A glutamate near the N terminus stood out on the target, a PaaI family thioesterase from Pseudomonadota: the starting antibody Fv met it with a salt bridge, a backbone hydrogen bond and side-chain packing. All structures and binding outcomes here were computed, not measured.

Target: MTENVGQQLTQIGQGRLPGHMGIVFTDAGDGWIEAEMPVRPEIMTAHGYLHAASVIALADTACGFGCMRSLPEGAQSFTTIELKSNYLGTARDGVVQTRAELQHGGRMTQVWDAVVTHQETGKKMALFRCTQMILYPRG

Starting design: VH: EVQLQQSGPELVKPGASVKISCKASGYTFTFVSINWVKQSHGKNLEWIGLINAISGNTRYNQKFKGKATLTVDKSSRTAYMELLSLTSEDSAVYYCARQFIFTTYLDVWGAGTTVTVSS VL: DIQMTQTTSSLSASLGDRVTISCRASQDIGNNLHWYQQKPDGTVNLLIFYTKNLHSGVPSRFSGSGSGTDYSLTISNLEQEDIATYFCQQMYSDPGTFGGGTKLEIK

Binder residues are marked HC (heavy chain) or LC (light chain), and numbering is sequential along each chain. Each variant was built on the parent, the best design up to that point.

The first variant combined HC T30P, HC F31L and LC N53E. HC F31 had rested against target L9 and R69, while HC T30 grazed target Q8 and LC N53 grazed target G15. This form was predicted to perform on a par with the parent. The leucine kept the ring's partners, the proline had no stable contact, and the glutamate settled against target G15, suggesting that HC 31 did not need an aromatic ring.

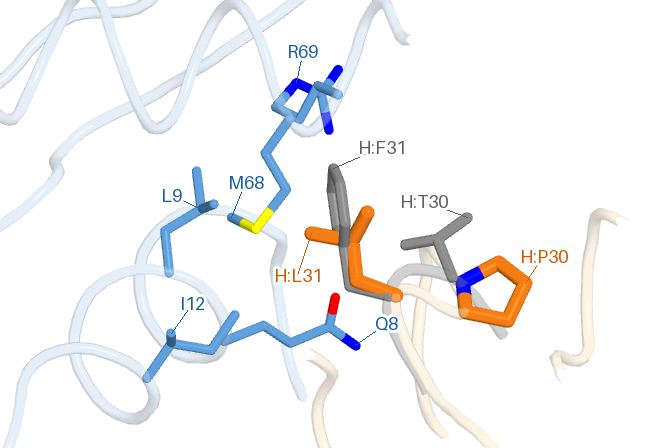
HC F31L and T30P near target Q8, L9 and R69, with old side chains gray, new ones orange and target residues blue. Here and below, any dashes link polar atoms that lie close in one sampled model; a bond that most other predictions lack is treated as absent in the text.

LC N53S shortened the CDR-L2 asparagine that skimmed target G15. The binder carrying it matched the parent in predicted binding. Serine made the same marginal contact, as would suit a tolerant position at the rim.

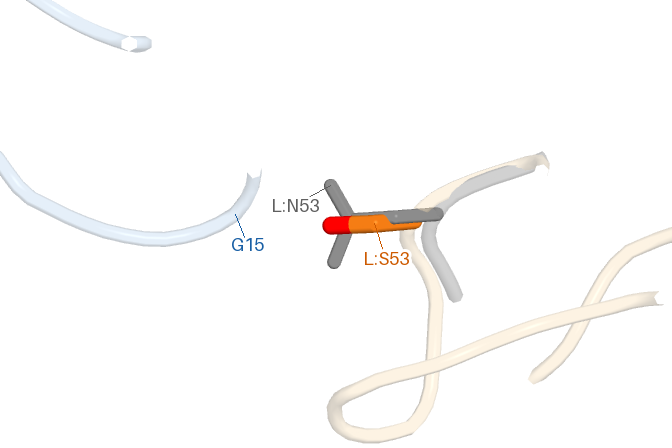
LC N53S beside target G15.

HC G26V, T28I and T30P altered CDR-H1. The glycine had hydrogen-bonded backbone to backbone with target E3, HC T28 had bonded through its backbone to target Q8, and HC T30 had brushed that glutamine. With these mutations, the modelled complex seemed more loosely bound. Both hydrogen bonds disappeared, leaving the isoleucine only grazing target Q8. Valine may have resisted a backbone shape open to glycine, though it was not tested alone.

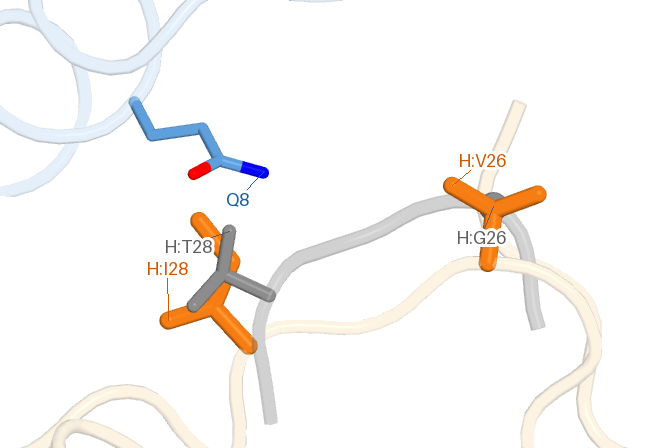
HC T28I and G26V near target Q8, with the parent laid onto the new pose.

HC F31W, HC Y105E and LC Y50Q replaced aromatics that had respectively packed against target L9 and R69, hydrogen-bonded to target Q11, and covered target G15 and R16. The predicted consequence was greatly weakened binding. No reliable pose emerged, so contacts could not explain the loss.

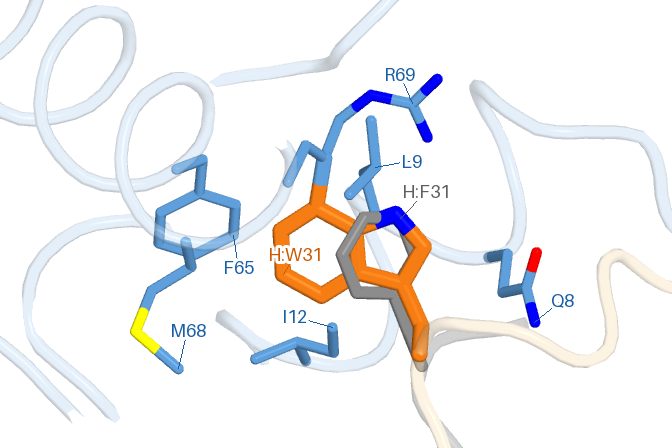
HC F31W among target L9, F65 and R69.

LC Y50A alone removed the ring lying across target G15 and R16. This form was predicted to perform far worse than the parent. Alanine scarcely reached target R16, and HC Y27 also lost its packing with target E3. A flat ring can cover both glycine's exposed backbone and arginine's long side chain, which a methyl group was probably too small to do.

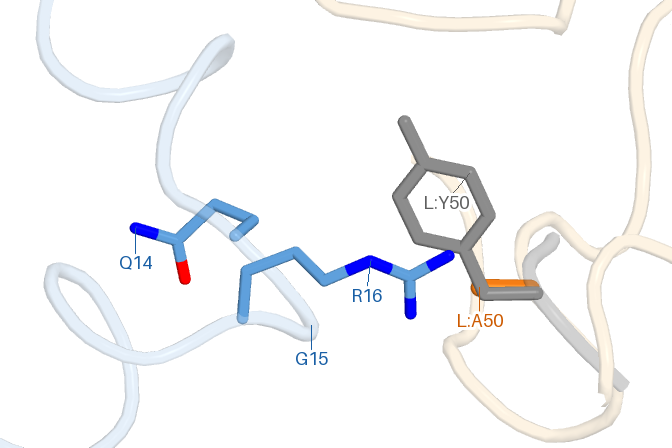
LC Y50A beside target Q14, G15 and R16.

HC T28V, HC Y105F and LC Y50R changed the threonine whose backbone bonded to target Q8, the tyrosine bonded to target Q11, and the ring over target G15 and R16. This binder fell far short of the parent in computed binding. Its placement was uncertain. Losing the HC Y105 hydroxyl or putting a positive charge beside target R16 could each have hurt.

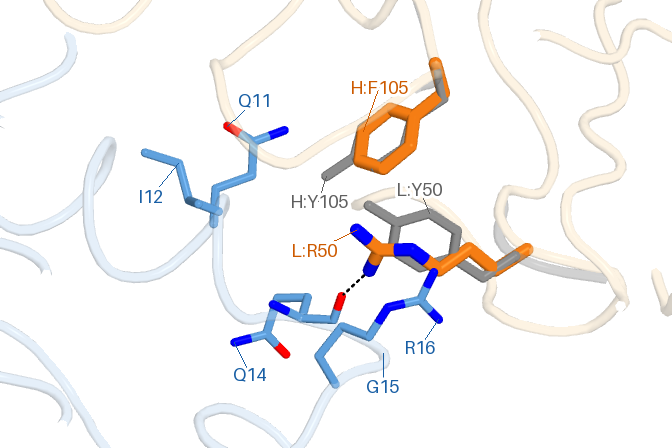
LC Y50R and HC Y105F near target Q11, G15 and R16.

HC Y27K, I101V and F102I replaced a tyrosine lying against target E3 and the CDR-H3 residues touching target M68. With them, the complex seemed much more loosely bound in the prediction. There was no dependable pose to inspect, but the smaller CDR-H3 side chains may have covered the methionine less well.

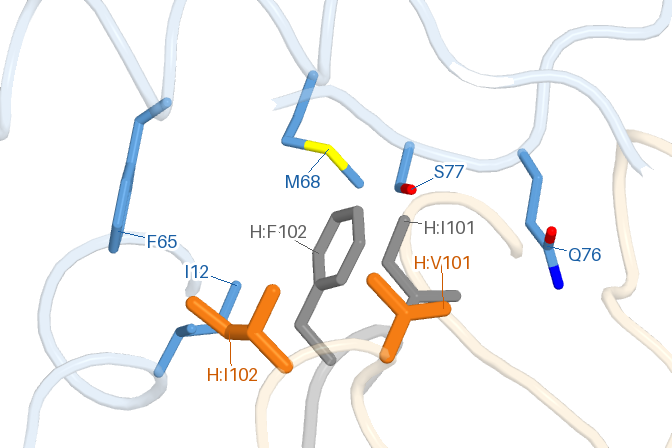
HC F102I and I101V near target I12, F65 and M68.

HC T28I, HC F100W and LC N32V came next. The threonine's backbone had bonded to target Q8, the phenylalanine had nestled against target Q8, Q11 and I12, and the asparagine had hydrogen-bonded to target R16. The computed consequence was sharply weakened binding. Isoleucine packed against target V5 and Q8, but tryptophan lost target Q11 and valine lost the hydrogen bond. HC E1 and Y27 also let go of target M1 and E3, respectively. Excess bulk and the missing polar partner were both plausible causes.

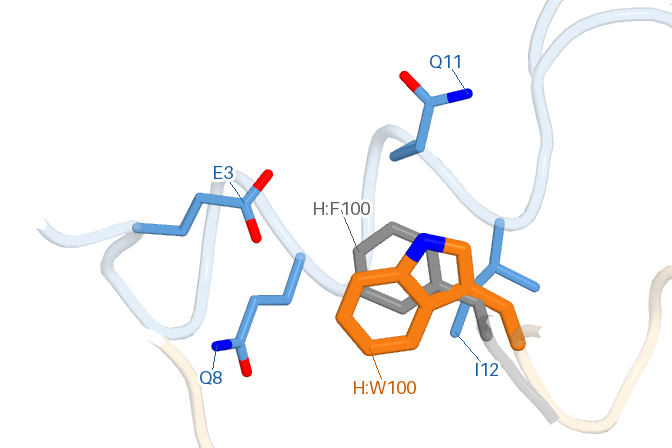
HC F100W beside target Q8, Q11 and I12.

HC Y27T put a small polar residue in place of the ring against target E3. This form was expected to perform about as well as the parent. Threonine hydrogen-bonded to target E3 and Q8, perhaps compensating for the lost packing. The starting design remained the parent.

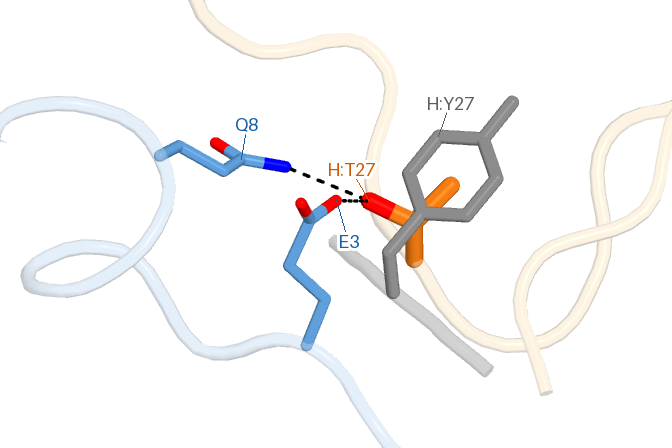
HC Y27T with target E3 and Q8.

HC F100L trimmed the side chain touching target Q8, Q11 and I12. The binder carrying it outperformed the parent in predicted binding and became the new parent. Leucine kept those partners, while HC F31 gained packing with target V5 and Q8 and a backbone hydrogen bond to the latter. The smaller residue probably let this target helix seat more closely against CDR-H1.

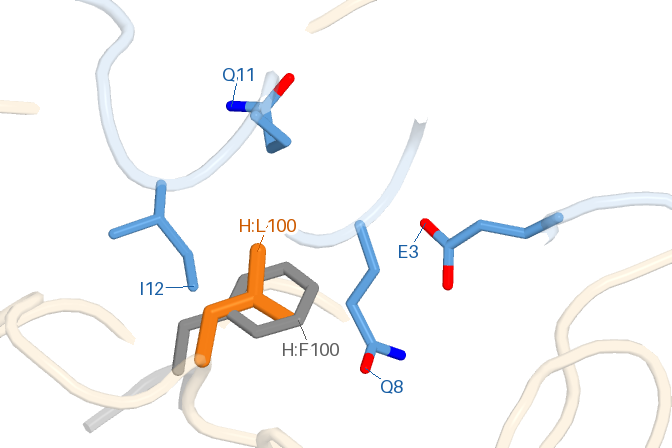
HC F100L beside target Q8, Q11 and I12.

HC R98Y, HC I101S and LC N32S changed the residues that respectively formed the salt bridge with target E3, touched target M68 and hydrogen-bonded to target R16. With these mutations, the modelled complex seemed far more loosely bound. No trustworthy pose was found. Lost charge pairing was one possible cause, inseparable from the other changes.

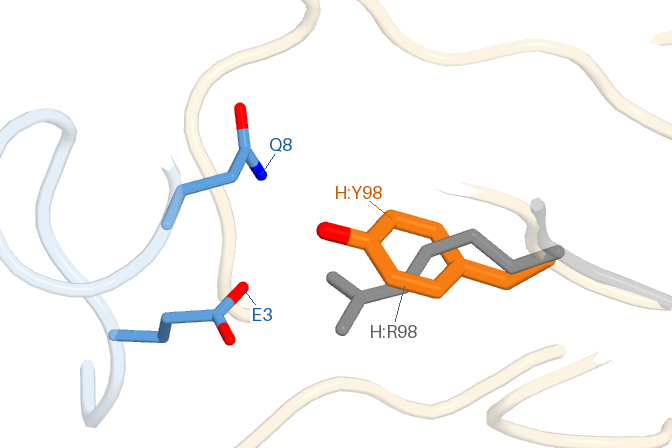
HC R98Y near target E3 and Q8, with the variant laid onto the parent's pose.

HC Y27P, LC F49I and LC N53T replaced rings resting on target E3 and Q14 and the asparagine skimming target G15. The predicted consequence was much weaker binding. The new LC residues packed against target Q14 and G15, but proline hardly reached target E3, and HC G26 and T28 lost their backbone hydrogen bonds. Since threonine had been tolerated at HC 27, distortion by proline seemed likelier than a need for the ring.

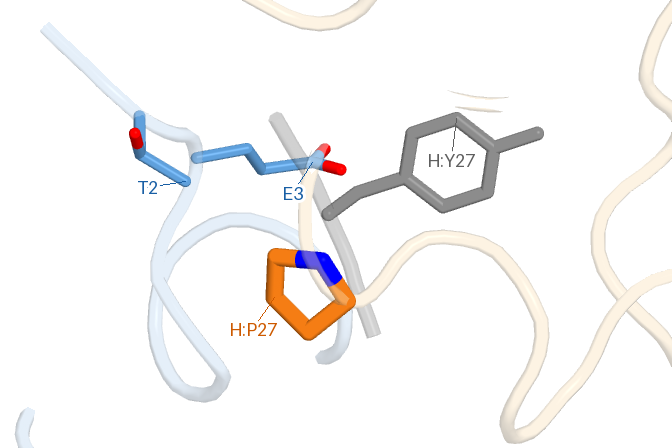
HC Y27P near target T2 and E3, with the parent laid onto the new pose.

HC F31L, V32T and F102L were made together. In the parent, HC F31 contacted target V5, Q8, L9 and R69, HC V32 grazed target Q8, and HC F102 reached target I12, F65, M68 and F78. This form was predicted to perform on a par with the parent and was not kept. The leucines gave up target V5, F78 and the backbone bond to target Q8, but retained their other packing, which apparently sufficed.

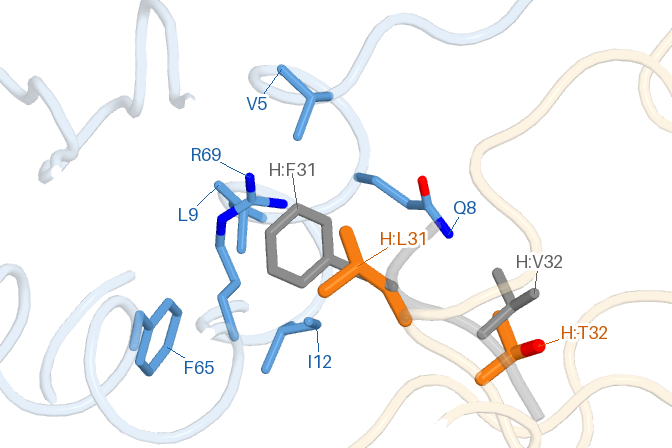
HC F31L and V32T near target V5, Q8, L9 and R69.

HC S55T, G56R and F102M changed CDR-H2 residues with no lasting target contact, along with the ring against target I12, F65, M68 and F78. This binder surpassed the parent in computed binding and replaced it. Methionine kept all those partners except target F78, threonine brushed target L71, and arginine found no regular partner. Flexible methionine may have fitted the hydrophobic patch better, but the contacts did not single out a cause.

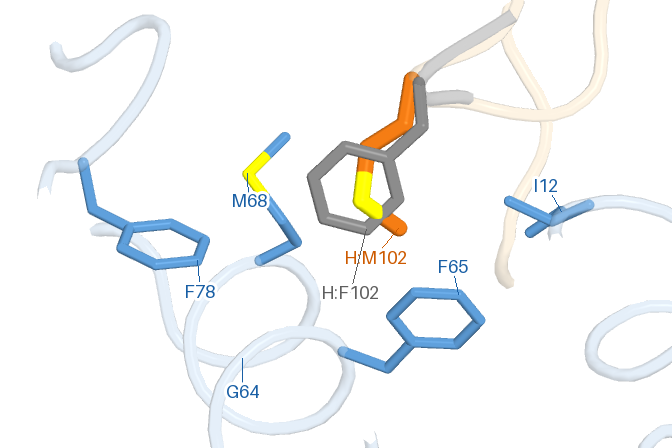
HC F102M among target I12, F65, M68 and F78.

HC I101L moved the branch point of the side chain against target M68. With it, the modelled complex seemed just as tightly bound, and the parent stayed. Leucine kept that contact, suggesting that either shape fitted. HC T55 gained packing with target L71 and E73 and a backbone hydrogen bond with target G74, without evident benefit.

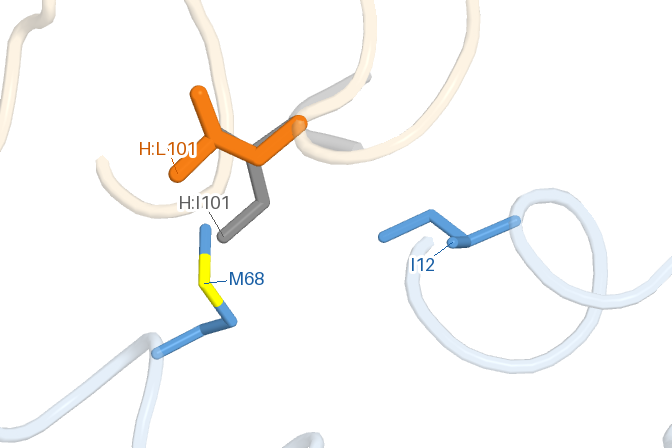
HC I101L beside target I12 and M68.

The best design carried HC S55T, G56R, F100L and F102M. It was predicted to bind far better than the start, with a confidently modelled interface in which HC N57 also hydrogen-bonded to the backbone of target G74 and A75.

Final design: VH: EVQLQQSGPELVKPGASVKISCKASGYTFTFVSINWVKQSHGKNLEWIGLINAITRNTRYNQKFKGKATLTVDKSSRTAYMELLSLTSEDSAVYYCARQLIMTTYLDVWGAGTTVTVSS VL: DIQMTQTTSSLSASLGDRVTISCRASQDIGNNLHWYQQKPDGTVNLLIFYTKNLHSGVPSRFSGSGSGTDYSLTISNLEQEDIATYFCQQMYSDPGTFGGGTKLEIK

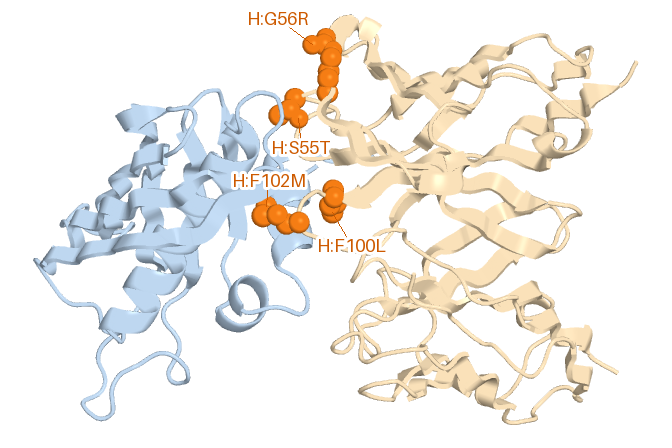
The final complex, with the target pale blue, the binder pale orange and side chains that differ from the start as orange spheres.

Overall, the predictions favored medium-sized hydrophobic side chains in CDR-H3: leucine at HC 100 against target Q8, Q11 and I12, isoleucine or leucine at HC 101 against target M68, and methionine at HC 102, though that was tested only alongside the CDR-H2 mutations. They favored tyrosine at LC 50 over target G15 and R16, and a CDR-H1 backbone able to bond to target E3 and Q8. Polar partners for target E3, Q11 and R16 (HC R98, HC Y105 and LC N32) seemed worth keeping, on the evidence of combined mutations only. LC 53 was permissive, HC 27 accepted threonine, and HC 31 accepted leucine. The clearest thing to avoid was stripping the LC 50 ring, with valine at HC 26, proline at HC 27 and tryptophan at HC 31 or 100 also suspect.